# A minibinder for a Larkinella transcriptional regulator

The target is a helix-turn-helix transcriptional regulator from Larkinella. Its site spans helices and neighbouring loops, mixing hydrophobic and charged side chains.

Target sequence: MNPFQSVAVRDHTVLKLWGQIEQNIDNPDLSVTDLLESAAMSRTNLYRRLTAKTGMSATAFIRYVRLTKARDLLLDQTDLTISEIAFSVGFNSLSYFTKRFTEVFGVCPRRYQETHELKPLSEHPFKFLEHALKG

Starting binder, 85 residues in four helices: MRSRRLRLLAEFLDGFREFLRENGYPADFDADGVIRAAAEASPDGEHSLRELSRQLDRLRDRFDAGIFSFMKAQFFEYLRAEERR

A model of the two together, with the target as the first chain:
């Protein structure tokens, strides 16, 4: 089973919200309210759908999208400093960015930039990643 | 014989195409080309995350930036999960 077939609901909420966050990723003031307006959803409906699909609050989901973009930027080996990367994906604080990045990926951003290796995933909040694909 | 990471990339791209189809997105992208390019770039079978990222970037212009970002993020999470041993 590939990781996409374990997503029980093939609804567009996760992908749509991901795209909306990506389009505004460098705006530190991007809020859940902005996502509600863009998605034309009530707050209750958004939280219910997002939690059911990802296990995350909307705030945690925004942060997760930012962290994954930062991971990509660190890997691309640009001339950007870790601070520049953090701010380019919407963080206001390098120390907060470093803390959350390390929590999600198991290594700090500087180590990741040096080695290009992440810690193995011990547990992931997305249900479609809980069971690795094996035929 | 393909390396483990190359097999995982192929499986991931097949699954992602199905995901796109089921969610109403265009799914006609050249997965085989990406796999072939990755195999040619490291014929000894060692594929770094940076190399795989670069080969995935060949698809960047085939997708909206959000879809591409989502795909790439999910591939790296898939690799992390599969390499947990």
């Amino acid at each position: 089973m590939n990781p996409f077939q374990s997503v029980a609901v093939r609804d567009h909420t996760v992908l749509k919200l991901w795209g909306q966050i990506e389009q505004n990723i460098d705006n530190p003031d991007l809020s859940v309210t902005d996502l509600l307006e863009s998605a034309a959803m009530s707050r209750t409906n958004l939280y219910r759908r997002l939690t059911a699909k990802t296990g995350m609050s909307a705030t945690a989901f925004i942060r997760y999208v930012r962290l994954t973009k930062a991971r990509d930027l660190l890997l691309d080996q640009t001339d950007l400093t870790i601070s520049e990367i953090a701010f380019s994906v919407g963080f206001n604080s390098l120390s907060y960015f470093t803390k959350r990045f390390t929590e999600v990926f198991g290594v700090c951003p500087r180590r990741y930039q040096e080695t290009h290796e992440l810690k193995p995933l011990s547990e992931h909040p997305f249900k479609f990643l809980e069971h690795a694909l094996k035929g | 014989m393909r390396s483990r990471r190359l097999r995982l990339l192929a499986e991931f791209l097949d699954g992602f195409r199905e995901f796109l189809r089921e969610n109403g997105y265009p799914a006609d992208f050249d997965a085989d080309g990406v796999i072939r390019a990755a195999a040619e770039a490291s014929p000894d079978g060692e594929h770094s995350l940076r190399e795989l990222s670069r080969q995935l970037d060949r698809l960047r212009d085939r997708f909206d930036a959000g879809i591409f970002s989502f795909m790439k993020a999910q591939f790296f999470e898939y690799l992390r999960a599969e390499e947990r041993r």

All structures here, and all gains, losses and ties in binding, are computed rather than measured. Each variant is built on and compared with the parent, the best design so far. Mutations are always in the binder, and target residues are marked as such.

## Helix 4 and its surroundings

Q: Does G15->N with S53->P and R84->E improve, impair or maintain binding?

A: It likely impairs binding severely. R84 had rested against target L121 and S122, hydrogen bonding to the leucine's backbone, while G15 and S53 only grazed the target. The variant cannot be placed reliably. Losing the arginine may matter, as may putting proline inside helix 3.

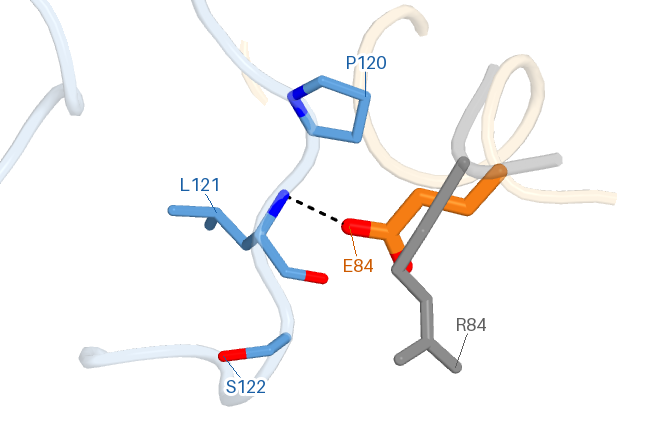
R84->E near target P120, L121 and S122, with the old side chain gray, the new one orange and target residues blue. In every panel, a dashed line is a polar contact in that particular model; the description keeps to bonds found in a majority of the models.

Q: Would I regret ordering F70->W, E77->R and E83->A together?

A: Probably; predicted binding gets far worse, with no dependable pose. F70 had nestled against target F4, L15 and W18, E77 formed a salt bridge with target R71, and E83 was peripheral. Charge reversal at 77 and crowding at 70 are both plausible causes.

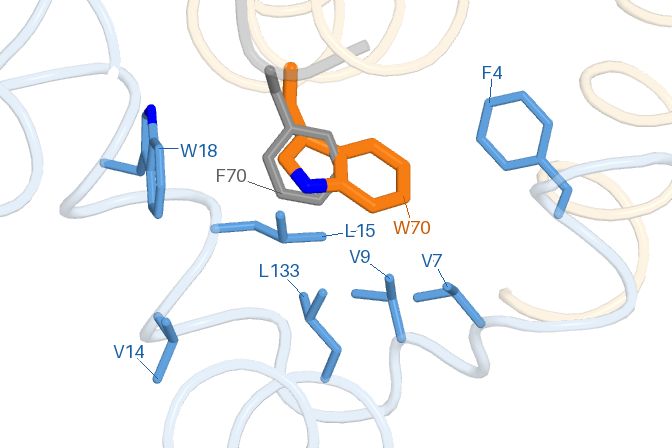
F70->W among target F4, L15 and W18.

Q: Does the variant with F63->P and Q74->R retain less affinity than the parent?

A: Yes, it is predicted to retain far less, and its placement is uncertain. Q74 had touched target F4 and F128, an aromatic patch that may resist a charge. F63 had no steady target contact, but proline could reshape its loop.

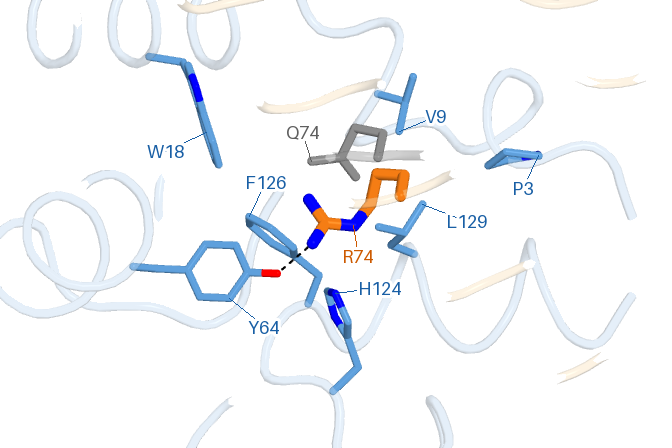
Q74->R near target W18, Y64 and F126.

Q: What is your estimate for K72->F, F76->R and E77->I: better, worse or unchanged binding?

A: Likely much worse, and no convincing complex emerges. K72 had met target D72, F76 lay against target R71 and L75, and E77 paired with that same arginine. The mutations strip away complementary charges and bring a positive one near target R71, any of which could hurt.

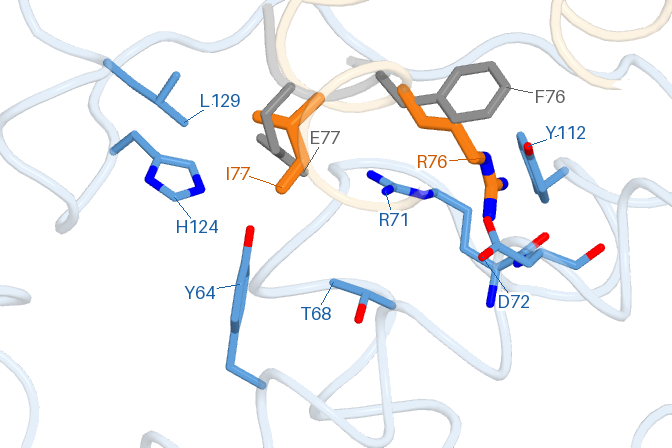
E77->I and F76->R near target Y64, R71 and D72, with the variant laid onto the parent's pose.

Q: Is R50->I with S69->R something I'd regret ordering?

A: Probably; modelled binding falls sharply and the pose is unresolved. Little S69 had hydrogen bonded to target W18 and E22, where arginine may not fit. R50's contacts with target L75, Q77 and H116 are also at stake.

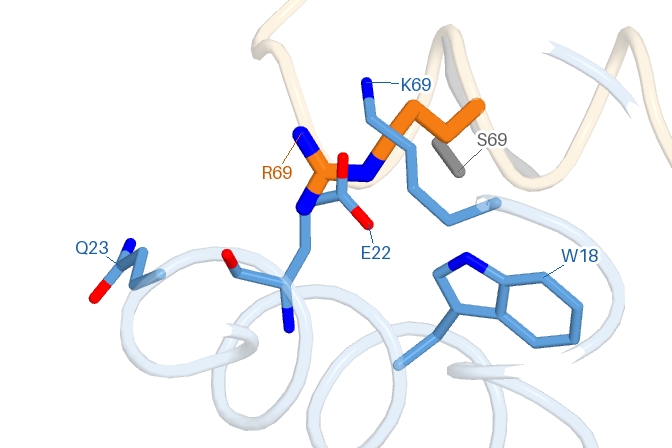
S69->R near target W18 and E22, with the variant laid onto the parent's pose.

## The end of helix 1 and the face of helix 4

Q: Does the N23->H variant hold less affinity than the parent?

A: No, it is expected to hold about the same. Asparagine only skimmed the target, whereas histidine leans on target R10 and H12 and hydrogen bonds to the arginine's backbone. The added contacts bring no clear benefit, so the parent stays.

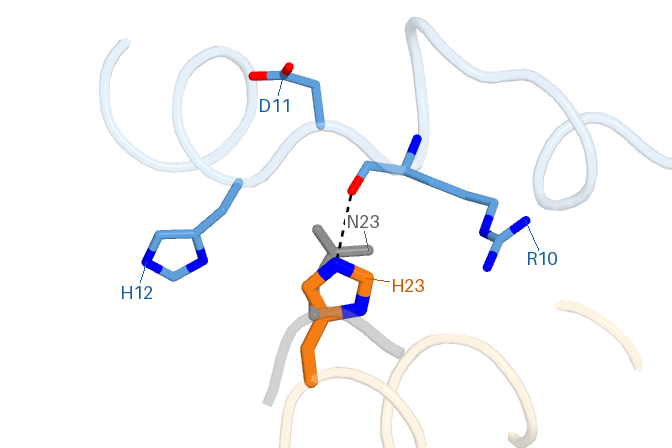
N23->H beside target R10, D11 and H12.

Q: Do R50->W, Y78->W and R80->F improve, impair or maintain binding?

A: They likely impair it. W50 still touches target L75 and H116, and W78 still touches target P3. F80 reaches target L118 and P120 but loses arginine's hydrogen bonds to the backbone of target V104 and K119. That loss is a reasonable suspect, though it is not tested alone.

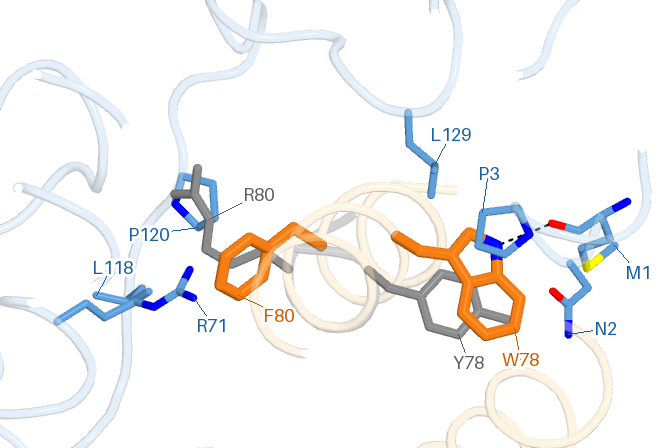
R80->F and Y78->W with target P3, L118 and P120.

Q: Binding-wise, would I regret ordering K72->I?

A: Probably; computed binding gets far worse, leaving no trustworthy pose. Lysine had lain against target D72, with target D76 nearby. Since this mutation stands alone, it suggests that the acidic patch prefers a flexible positive side chain to a hydrophobic one.

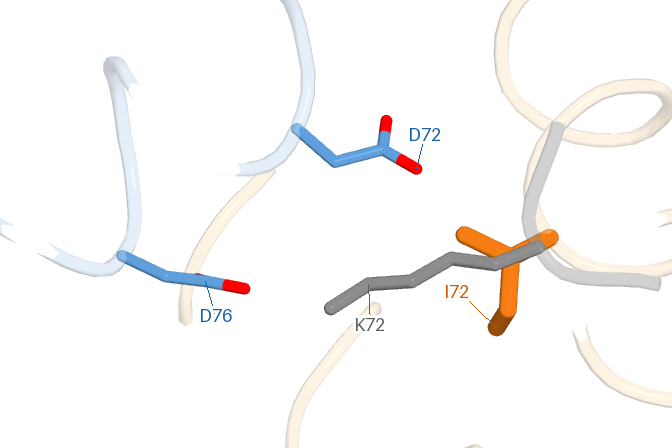
K72->I opposite target D72 and D76.

Q: Does the variant with Y78->E and R84->D retain less affinity?

A: Yes, far less is predicted, and the binder finds no clear position. Y78 had covered target P3, and R84 reached target L121 and S122. Short acidic side chains may replace those contacts poorly.

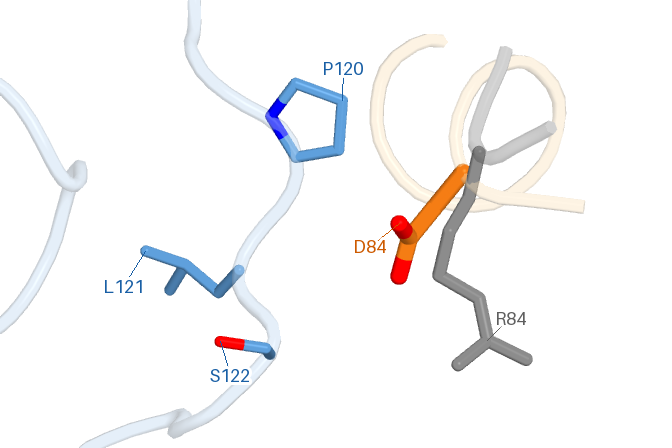
R84->D near target P120, L121 and S122.

Q: Would you expect E18->L, K72->L and R80->Q to improve, impair or maintain binding?

A: They likely impair it greatly, and the new contacts cannot be read reliably. E18 was marginal, but K72 faced target D72 and R80 bonded to the backbone of target V104 and K119. Leucine removes the charge at 72, and glutamine may be too short at 80.

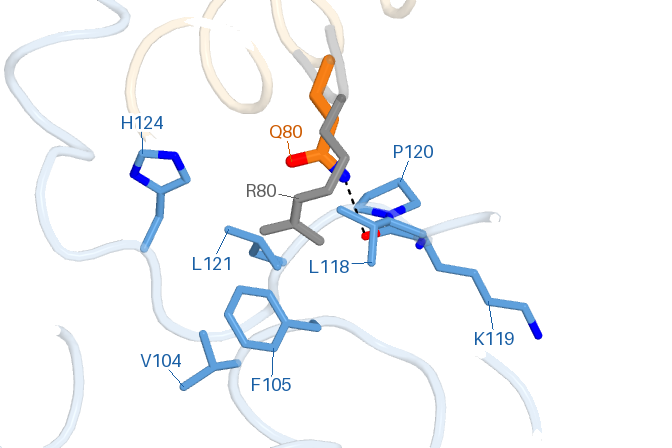
R80->Q near target V104, F105 and K119.

Q: Is Q74->M an order I'd regret?

A: No, it improves predicted binding, and this variant becomes the parent. Methionine keeps glutamine's contacts with target F4 and F128 and adds target W18 and F126. A flexible nonpolar side chain presumably suits these aromatic rings better than a polar amide, which is costly to remove from water.

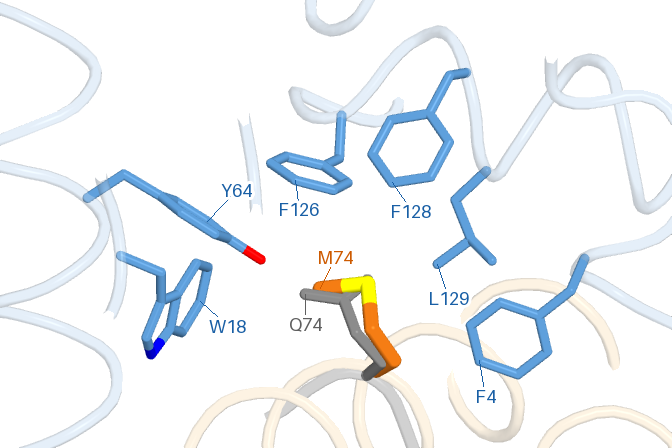
Q74->M among target F4, W18, F126 and F128.

## Helix 3 and the neighbouring helices

Q: Does the variant with L49->D and A73->R retain less affinity than this parent?

A: Yes, its computed affinity is far lower, with no settled pose. A73 had tucked against target W18 and T68, probably leaving little room for arginine. L49 had touched target E117 and L118, where aspartate could meet charge repulsion.

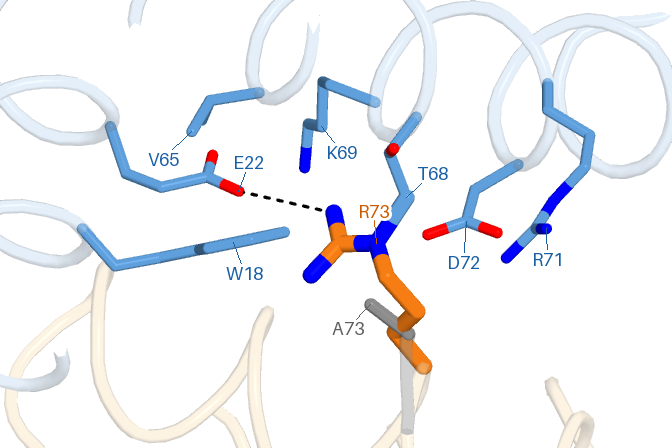
A73->R near target W18, T68 and R71.

Q: Does N23->Q improve, impair or maintain binding?

A: It likely maintains it. In this parent's model, N23 already touches and hydrogen bonds to target H12, and the longer amide does the same. The parent is unchanged.

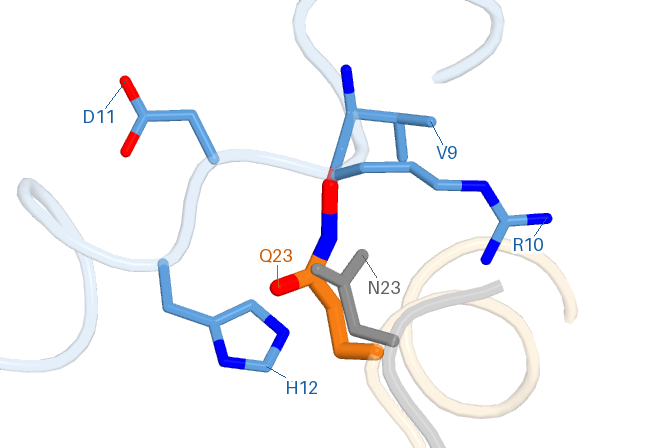
N23->Q beside target R10, D11 and H12.

Q: Would I be sorry to order L49->P with R84->A?

A: No, modelled binding improves, and both mutations pass into the parent. Proline keeps leucine's contact with target E117 and trades target L118 for L75 and H116. It sits near the start of helix 3, where proline is often tolerated. A84 still touches target P120 but loses the hydrogen bond to target L121. Elsewhere, K72 gains a salt bridge with target D76, while M74 and F76 lose some packing. Neither mutation can take the credit alone.

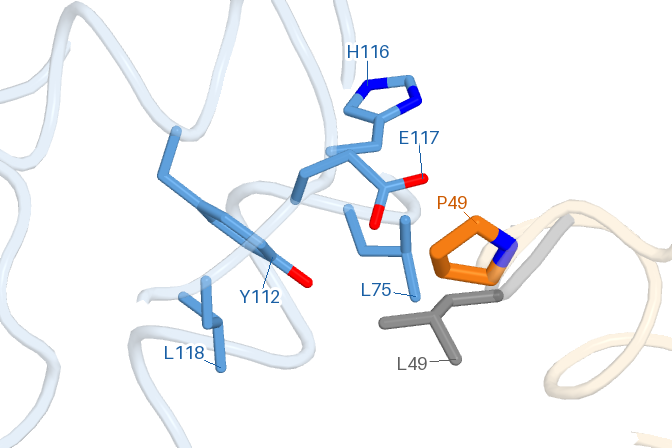
L49->P near target L75, H116, E117 and L118.

Q: Does the variant with F16->V, R50->E and E82->D keep less affinity?

A: Yes, it is predicted to keep far less. V16 picks up target F4, E50 touches target L75 and H116 as arginine did, and position 82 remains peripheral. These contacts hardly explain the drop, although binder R5 also loses its salt bridge with target E117.

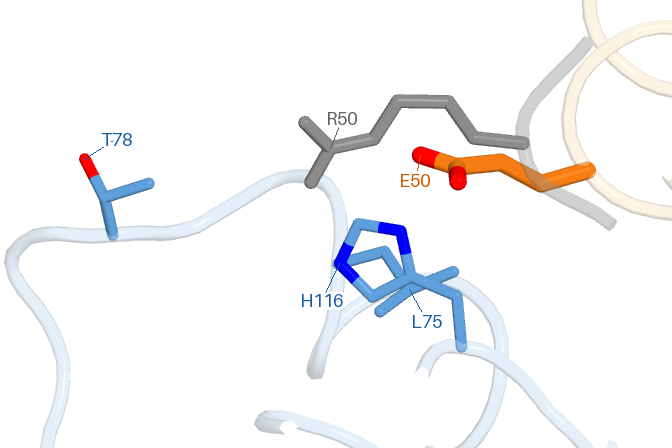
R50->E beside target L75, T78 and H116.

## The aromatic patch and the polar rim

Q: What is your estimate for G15->E with M74->Q: better, worse or unchanged binding?

A: Likely much worse. M74 had pressed against target W18 and F126, which glutamine only brushes, consistent with a preference for methionine. E15 adds contact with target A132 where glycine had no steady partner, and may share the blame.

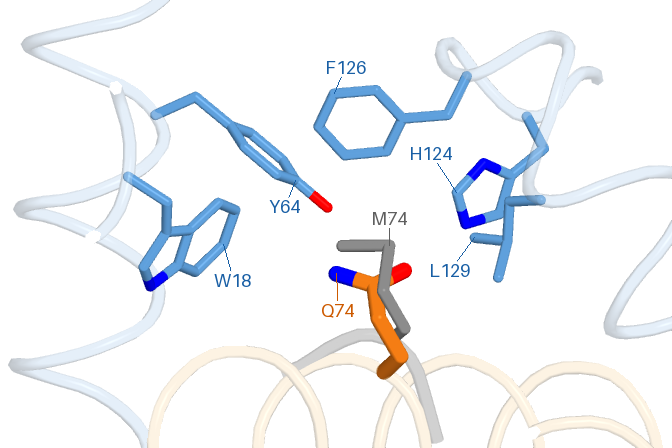
M74->Q near target W18, H124, F126 and L129.

Q: Is Y25->S with R80->L something I'd regret ordering?

A: Probably; expected binding weakens greatly. Serine loses tyrosine's contacts with target H12 and L15. Leucine touches target L118 and P120, but its side chain cannot hydrogen bond to the backbone of target V104 and K119 as arginine's did. Either loss could matter.

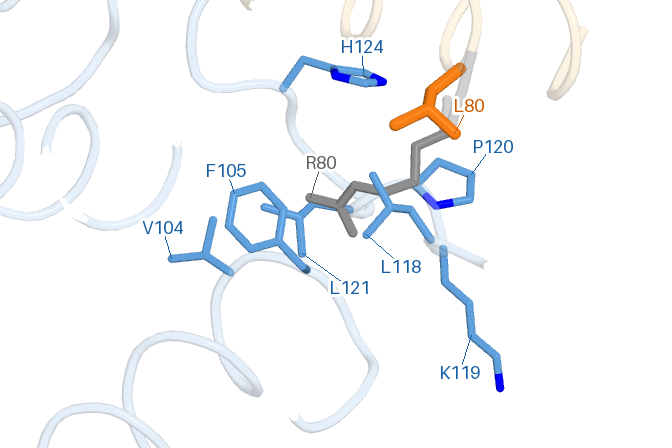
R80->L near target V104, L118, K119 and P120.

Q: Does the variant with N23->Q, D32->E and D57->N retain less affinity than the parent?

A: No, it is predicted to hold more, and all three mutations are kept. D57 had sat close to the like charge of target D76, whereas neutral N57 hydrogen bonds to it. Q23 bonds to target H12, which N23 only grazed in this parent, and position 32 has no steady contact either way. Relief of repulsion is an attractive explanation, since N23->Q alone made little difference earlier, but D57->N is not isolated.

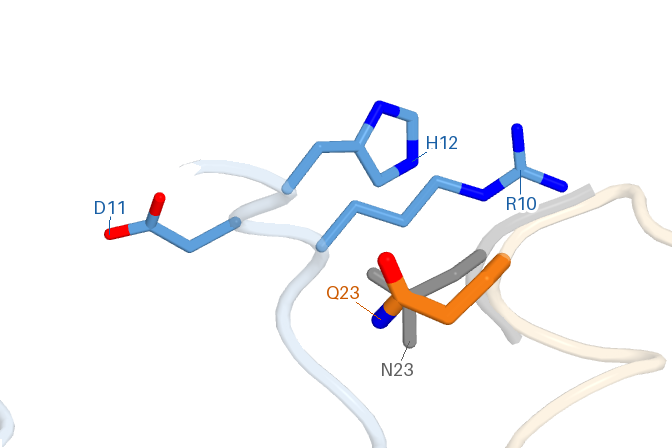
N23->Q near target R10, D11 and H12, with the old binder laid onto the new pose.

## The whole interface

The best design carries N23->Q, D32->E, L49->P, D57->N, Q74->M and R84->A. It is predicted to bind far better than the start, with a confidently modelled interface.

Final sequence: MRSRRLRLLAEFLDGFREFLREQGYPADFDAEGVIRAAAEASPDGEHSPRELSRQLNRLRDRFDAGIFSFMKAMFFEYLRAEEAR

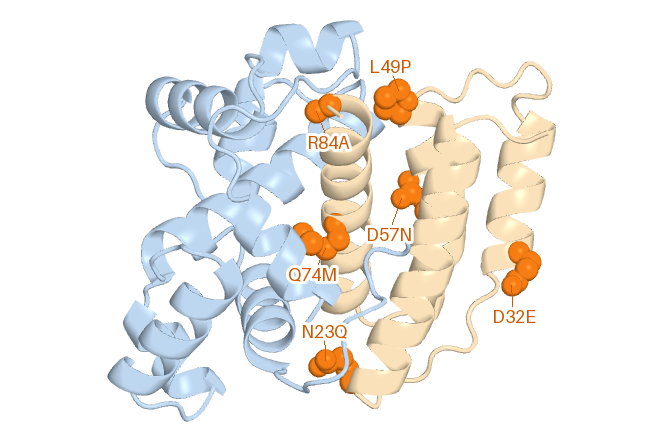
The final complex, with the target pale blue, the binder pale orange and side chains that differ from the start as orange spheres.

The predictions favor an interface carried by helix 4. Single mutations give the clearest lessons: flexible, nonpolar methionine at 74 for the aromatic patch around target W18, and positive lysine at 72 for target D72 and D76. Contacts and combined mutations also support small residues at 69 and 73, phenylalanines at 70 and 76, an acid at 77 facing target R71, and arginine at 80 to reach the target's backbone.

Around that core, the favored design sets the aromatic residues of helix 1 against target F4, Y25 against target L15, P49 and R50 beside target L75 and H116, and a neutral amide at 57 next to target D76.

The predictions argue against a hydrophobic residue at 72. More tentatively, they discourage bulk at 69 or 73, charge at 74, loss of the acid at 77 or the arginine at 80, and proline in the middle of helix 3.